# Nanobody designs against a Flavobacteriales Knr4/Smi1-like domain-containing protein

Target sequence, possibly one domain of the protein: MKTEITESENSITLADIQNVETEFNFTMPENLKKLYLKYNGGVVGDGYYEINSIKYGQVKIEDTIDSLQITEKHIPREYLPFASTAVGHILCIYIGNDSKKGQIYLFRYDEMEPTFYSKTLEEFFKINSIDDL

Starting nanobody (VHH): DVQLQESGGGLVQAGGSLRLSCAASGSINDMWISGWWRQAPGKEREFVARISGQTRTFLADSVKGRFTISIDSAENTLALQMNRLKPEDTAVYYCFAIRKSGYWGQGTQVTVSS

Predicted complex (target, then binder):
Amino acid sequence: MKTEITESENSITLADIQNVETEFNFTMPENLKKLYLKYNGGVVGDGYYEINSIKYGQVKIEDTIDSLQITEKHIPREYLPFASTAVGHILCIYIGNDSKKGQIYLFRYDEMEPTFYSKTLEEFFKINSIDDL
Amino acid sequence: DVQLQESGGGLVQAGGSLRLSCAASGSINDMWISGWWRQAPGKEREFVARISGQTRTFLADSVKGRFTISIDSAENTLALQMNRLKPEDTAVYYCFAIRKSGYWGQGTQVTVSS
Repeated sequence: MKTEITESENSITLADIQNVETEFNFTMPENLKKLYLKYNGGVVGDGYYEINSIKYGQVKIEDTIDSLQITEKHIPREYLPFASTAVGHILCIYIGNDSKKGQIYLFRYDEMEPTFYSKTLEEFFKINSIDDL
Repeated sequence: DVQLQESGGGLVQAGGSLRLSCAASGSINDMWISGWWRQAPGKEREFVARISGQTRTFLADSVKGRFTISIDSAENTLALQMNRLKPEDTAVYYCFAIRKSGYWGQGTQVTVSS
């Protein structure tokens, strides 16, 4: 296993995830829930990517949804933000009900259009299953 | 709109030190990510270091143990302390900060002579 996540925030529960889903009216994909139950945010590998935390920490999913999807309307609601690059481009998992479901997209902060990034969250982490992290 | 201005670059001998500063027109403490990238002639921009949430630091492997990143809240500046500099560290160093949009400085040249 080549990919590691470090510097995660305090652990959360399924109820904590359900609170965010309810507050912002979305359903988090099961593999992403599994990730957050194992690692509540953190720094990926060499540090180019950072996973946003839930409930605890300074850079949380709740803040990203509220700012980028609701207030600024920069990222459409079908693209659930969960991570960022070192330059602050936003990584999203597609949650819409179509053939793109589960795919990972990148939003650059100066562009309105997503860029396809990987077929699955597992591919993004270069693993077979979230359990392998 | 946040403006970022770097200072502290220059010419230094290998083994020496420099401290880069980045002054921000808005509150640096409100940024989700603040950090430094560098670009050598003919190369793509390379990650150096960042702070997220004012406290979580991460440095590229090539500079770990030699560089330190920090925020001075009172001065509203981001700093990069660069020690044991090598010729390979020669580059233009850019400050960046992200909250809703990305903000980049103009860059400051660091040249490390052998």

The target site combines an acidic patch (Glu7, Glu9, Glu50), a largely nonpolar stretch (Ala86, Val87, Gly88) near Tyr48 and Tyr109, and a helical surface carrying Ser67, Leu68 and Glu72. The binder meets these with CDR2, with CDR3 and framework aromatics, and with Trp32 and Lys100, respectively. Numbering is sequential along each chain and follows no antibody scheme.

All structures and binding changes here are computed rather than measured. Each design is compared with the template, the best design so far.

## 1. Positions 53 and 101

Gly53 to Pro in CDR2, with Ser101 to Asn in CDR3, is predicted to diminish binding. In the template, Gly53 grazes target Gln58 and Val59, and Ser101 grazes target Tyr109. The design cannot be placed reliably, and these marginal contacts do not explain the loss. The starting sequence remains the template.

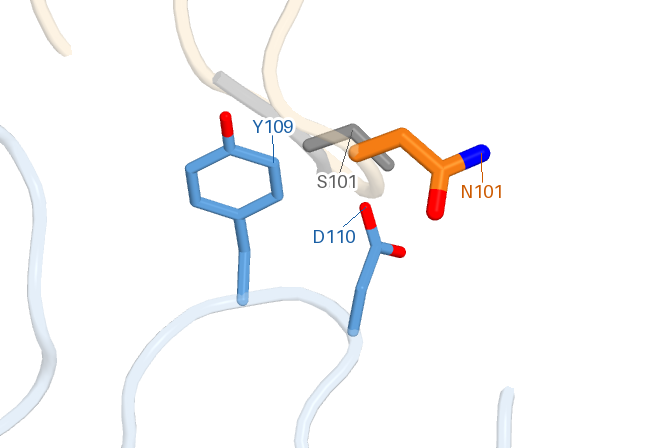
Ser101 to Asn near target Tyr109 and Asp110, with the old side chain gray, the new one orange and target residues blue. Dashes in these pictures mark polar contacts in a single prediction; a bond that most other predictions lack is treated as absent in the text.

## 2. Positions 33 and 102

With Ile33 to Pro in CDR1 and Gly102 to Lys in CDR3, the modelled interaction gets weaker. Ile33 lightly touches target Ser84, Thr85, Ala86 and Gly88, while Gly102 skims target Tyr109. The new contacts are uncertain. Proline may distort the backbone, or lysine may suit this surface poorly. Neither edit is kept.

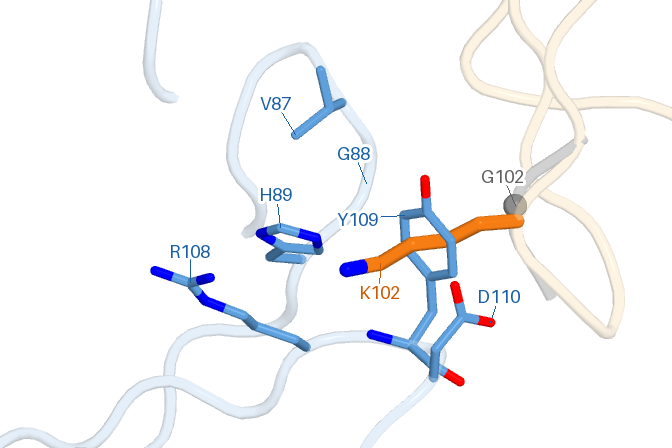
Gly102 to Lys laid onto the template's pose, with target Val87, Gly88, Arg108 and Tyr109.

## 3. Position 50

Arg50 to His in CDR2 is predicted to be deleterious. Arg50 forms a salt bridge with target Glu50 and a hydrogen bond to the backbone of target Gly47. No dependable pose emerges, but histidine, shorter and mostly uncharged, probably cannot reproduce these interactions. Arg50 stays.

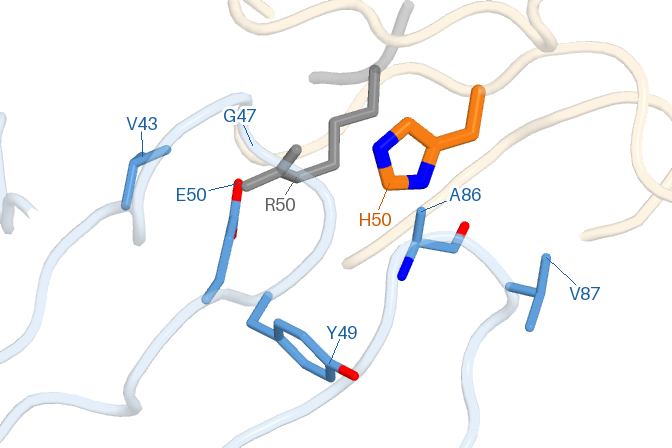
Arg50 to His among target Gly47, Glu50 and Ala86.

## 4. Positions 57 and 58

Thr57 to Asn and Phe58 to Gln, both in CDR2, weaken the modelled interaction. Thr57 only brushes target Glu7, whereas Phe58 rests against target Val43, Asp46 and Gly47. Losing the ring is the likelier cause, though the edits are not separated and the new pose is unresolved. The template stands.

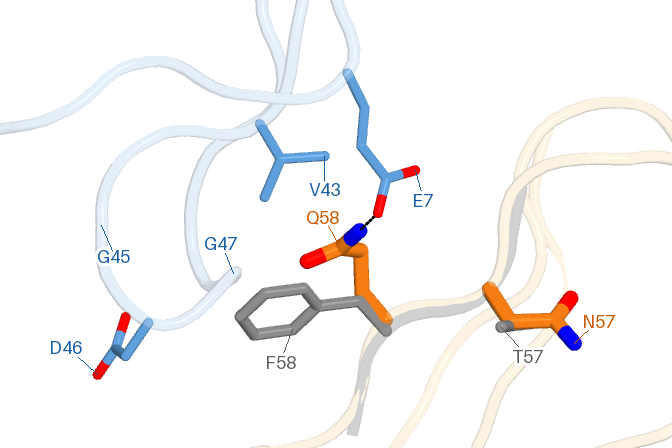
Phe58 to Gln and Thr57 to Asn, with target Glu7, Val43, Asp46 and Gly47.

## 5. Positions 57 and 96

Pairing Thr57 to His in CDR2 with Phe96 to Met in the framework is predicted to diminish binding. Thr57 is peripheral, but Phe96 lies against target Ala86 and Val87. Flexible methionine may cover this nonpolar patch less well, although no reliable pose confirms it. Both edits are dropped.

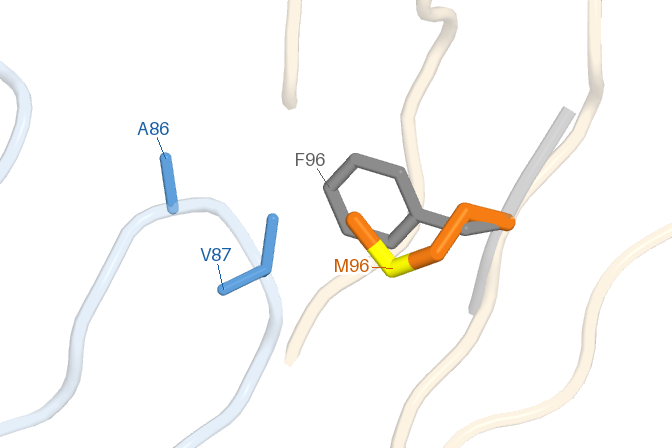
Phe96 to Met beside target Ala86 and Val87.

## 6. Position 58

Phe58 to Tyr in CDR2 is predicted to be beneficial. The ring keeps its contact with target Gly47 and trades target Val43 and Asp46 for Tyr48 and Ala86. No hydrogen bond appears for the added hydroxyl, so the gain may come from a better-seated ring. This design becomes the template.

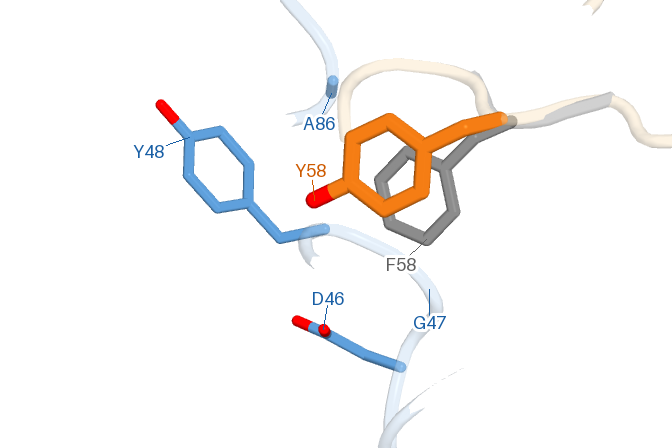
Phe58 to Tyr, with the old binder laid onto the new pose, near target Asp46, Gly47, Tyr48 and Ala86.

## 7. Positions 54 and 98

After Gln54 to Ser in CDR2 and Ile98 to Glu in CDR3, the modelled interaction gets much weaker. Gln54 hydrogen-bonds to target Gln58, and Ile98 nestles against target Gly88 and Tyr109. The new arrangement is uncertain. Serine may be too short for that bond, and burying glutamate's charge is probably costly. The template is unchanged.

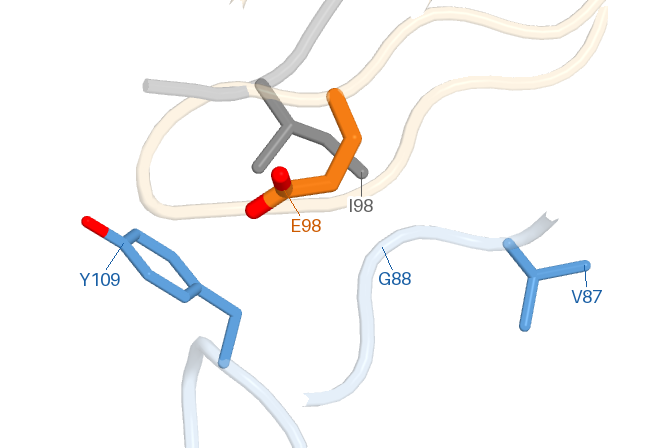
Ile98 to Glu beside target Val87, Gly88 and Tyr109.

## 8. Positions 32 and 52

Trp32 to Asn in CDR1 and Ser52 to Asn in CDR2 are together predicted to be strongly deleterious. Trp32 covers target Ser67 and Leu68, while Ser52 hydrogen-bonds to target Glu50. The design finds no trustworthy pose. Asparagine may be too small to replace the indole, yet too bulky for the serine's place. Both edits are discarded.

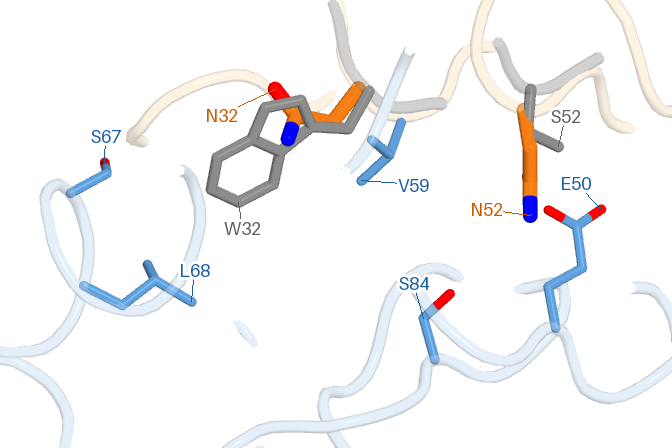
Trp32 to Asn and Ser52 to Asn laid onto the template's pose, with target Glu50, Val59, Ser67 and Leu68.

## 9. Positions 50 and 101

Arg50 to Tyr in CDR2, with Ser101 to Val in CDR3, is predicted to diminish binding sharply. In this template Arg50 leans on target Ala86 besides bonding to Gly47 and Glu50, while Ser101 hardly reaches target Tyr109. With the new contacts unknown, loss of the salt bridge is a plausible cause. Neither edit carries forward.

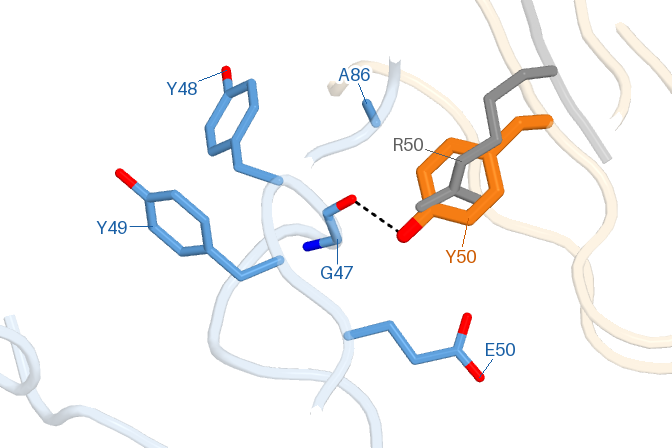
Arg50 to Tyr near target Gly47, Tyr48, Glu50 and Ala86.

## 10. Positions 58 and 102

With Tyr58 to Leu in CDR2 and Gly102 to Tyr in CDR3, the modelled interaction gets weaker. Leu58 loses target Gly47 and only skims Tyr48 and Ala86. Tyr102 hydrogen-bonds to the backbone of target Gly88 and presses on target Tyr109, but binder Ile98 loses its own contact with Tyr109. The added contacts apparently fail to repay the losses, and the template stays.

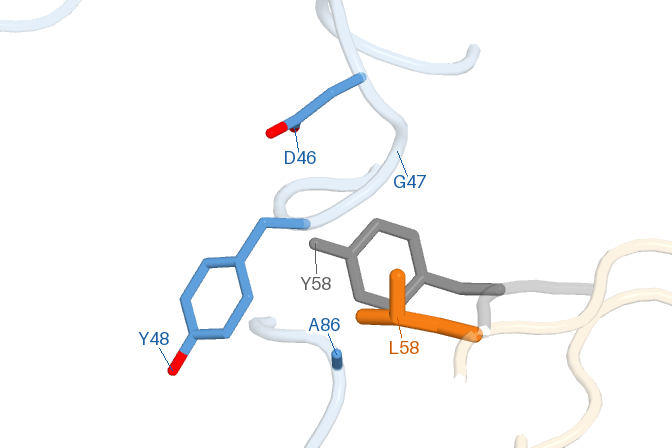
Tyr58 to Leu with target Asp46, Gly47, Tyr48 and Ala86.

## 11. Positions 56 and 58

Arg56 to Asp and Tyr58 to Phe, both in CDR2, greatly weaken the modelled interaction. Arg56 forms salt bridges with target Glu7, Glu9 and Glu50, hydrogen-bonds to the Glu7 backbone and lies along Val43. The new pose is unreliable, but this acidic patch would likely repel aspartate. The other edit also undoes design 6. Both are set aside.

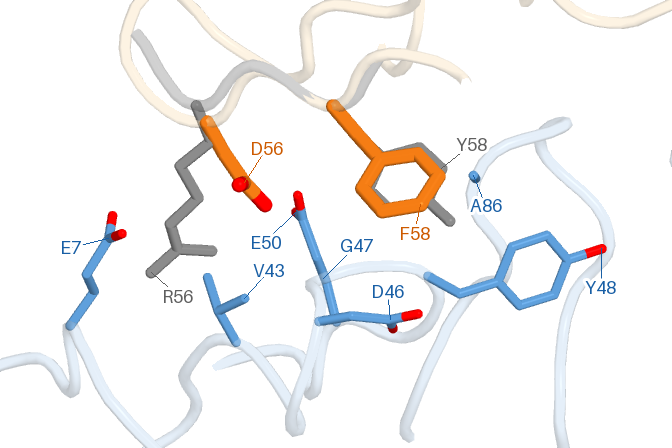
Arg56 to Asp and Tyr58 to Phe laid onto the template's pose, with target Glu7, Val43, Tyr48 and Glu50.

## 12. Positions 50 and 100

Combining Arg50 to Met in CDR2 with Lys100 to Val in CDR3 is predicted to be highly deleterious. Arg50 pairs with target Glu50, and Lys100 rests on target Glu72. No clear pose results. Methionine offers length without charge, and removing positive charges facing an acidic surface may explain the drop. The template holds.

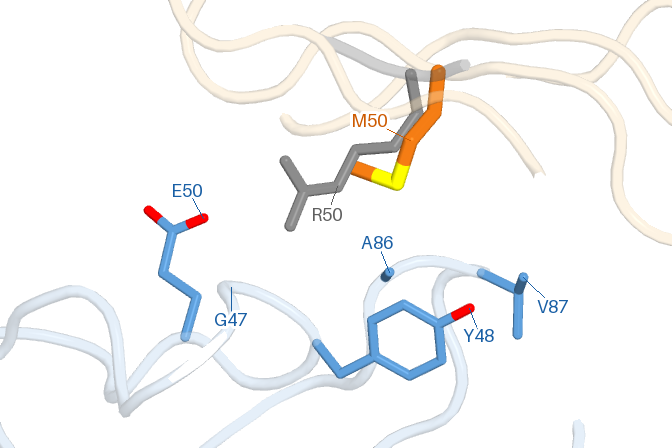
Arg50 to Met among target Gly47, Glu50, Ala86 and Val87.

## 13. Positions 50 and 52

Arg50 to Tyr and Ser52 to Asn, now together in CDR2, make the modelled interaction much weaker. Both original side chains engage target Glu50. The replacements cannot be positioned with confidence, but they probably disrupt the polar network around that carboxylate. Neither is retained.

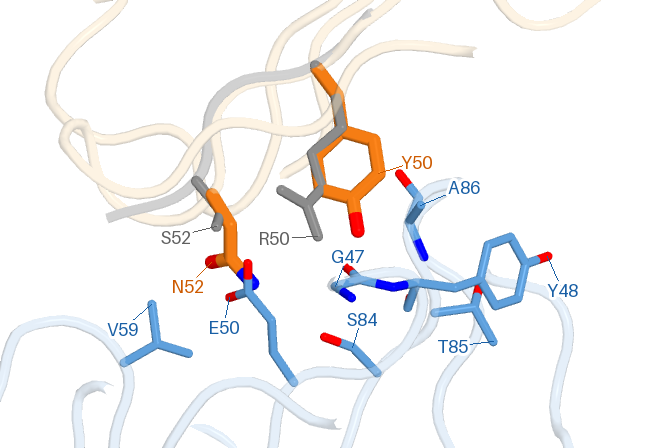
Arg50 to Tyr and Ser52 to Asn laid onto the template's pose, with target Gly47, Glu50 and Ala86.

## 14. Positions 99 and 100

Arg99 to Tyr with Lys100 to Gly, both in CDR3, is predicted to boost binding. Neither residue at position 99 holds a lasting target contact. Gly100 gives up lysine's contact with target Glu72 and just grazes Ser67 and Leu68, while binder framework Trp104 gains contact with target Tyr109. The benefit may be indirect, through a reshaped loop. This design becomes the template.

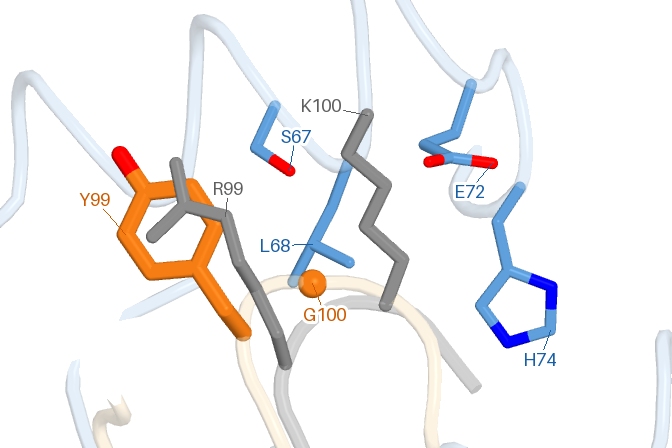
Lys100 to Gly and Arg99 to Tyr, with target Ser67, Leu68, Glu72 and His74.

## 15. Positions 50 and 98

Arg50 to Trp in CDR2, with Ile98 to Val in CDR3, is predicted to diminish binding greatly. Arg50 here hydrogen-bonds to the backbones of target Gly47 and Ala86 and pairs with Glu50, while Ile98 sits on target Gly88 and Tyr109. The new geometry is uncertain. Tryptophan cannot supply the salt bridge, and valine may leave a gap. The template is kept.

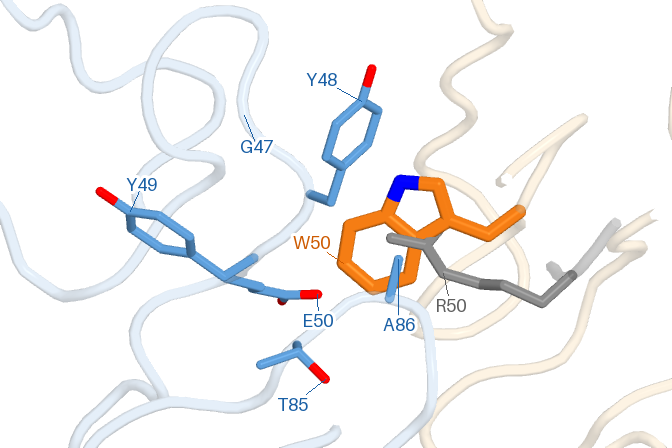
Arg50 to Trp near target Gly47, Glu50, Thr85 and Ala86.

## 16. Positions 29 and 102

With Asn29 to Ser in CDR1 and Gly102 to Ile in CDR3, the modelled interaction gets much stronger. Position 29 keeps its backbone hydrogen bond to target Gln58. Gly102 has no stable contact in the template, whereas Ile102 settles against target Tyr109, which binder Trp104 releases. Binder Arg56 also gains packing against target Glu7. Nonpolar cover for Tyr109 is a plausible reason, though neither edit is tested alone. Both are kept.

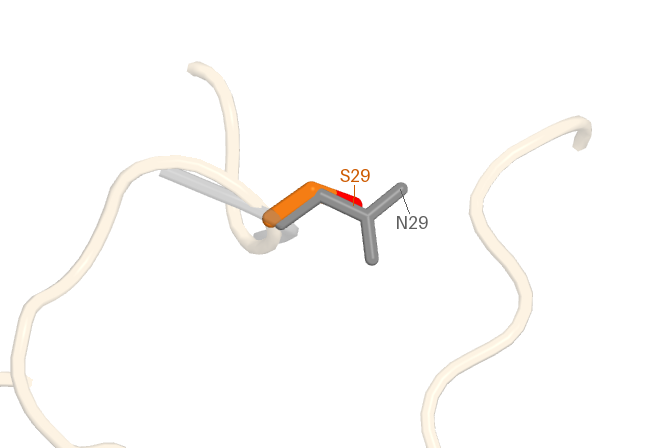
Asn29 to Ser, with no target residue close enough to be drawn.

## What this target wants from a binder

Design 16 is the best overall, with much stronger predicted binding than the start and a confidently modelled interface. It carries Asn29 to Ser, Phe58 to Tyr, Arg99 to Tyr, Lys100 to Gly and Gly102 to Ile.

Final sequence: DVQLQESGGGLVQAGGSLRLSCAASGSISDMWISGWWRQAPGKEREFVARISGQTRTYLADSVKGRFTISIDSAENTLALQMNRLKPEDTAVYYCFAIYGSIYWGQGTQVTVSS

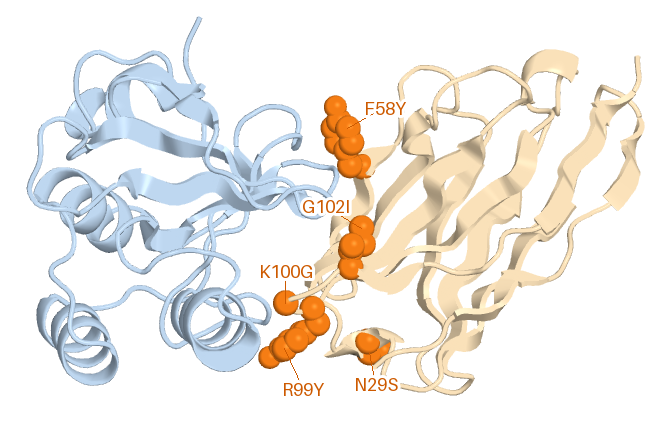
The final complex, with the target pale blue, the binder pale orange and side chains that differ from the start as orange spheres.

The predictions favor long, positive side chains at binder positions 50 and 56, with a small hydrogen-bond donor at 52. Arg50, Ser52 and Arg56 converge on target Glu50, and Arg56 also reaches target Glu7. At binder position 58 they favor tyrosine over phenylalanine, lying against target Gly47, Tyr48 and Ala86.

Around this polar center they favor nonpolar cover: binder Trp32 on target Ser67 and Leu68, binder Trp37 and Phe47 on target Val87, and binder Ile98 and Ile102 on target Tyr109. Tyr99 and Gly100 are favored as a pair, as are Ser29 and Ile102.

The predictions disfavor every tested replacement of Arg50, along with designs that put acids at binder positions 56 or 98 or remove the rings at 32, 58 or 96. Only Arg50 to His and Phe58 to Tyr are tested alone, so the other preferences are inferences from paired edits and modelled contacts.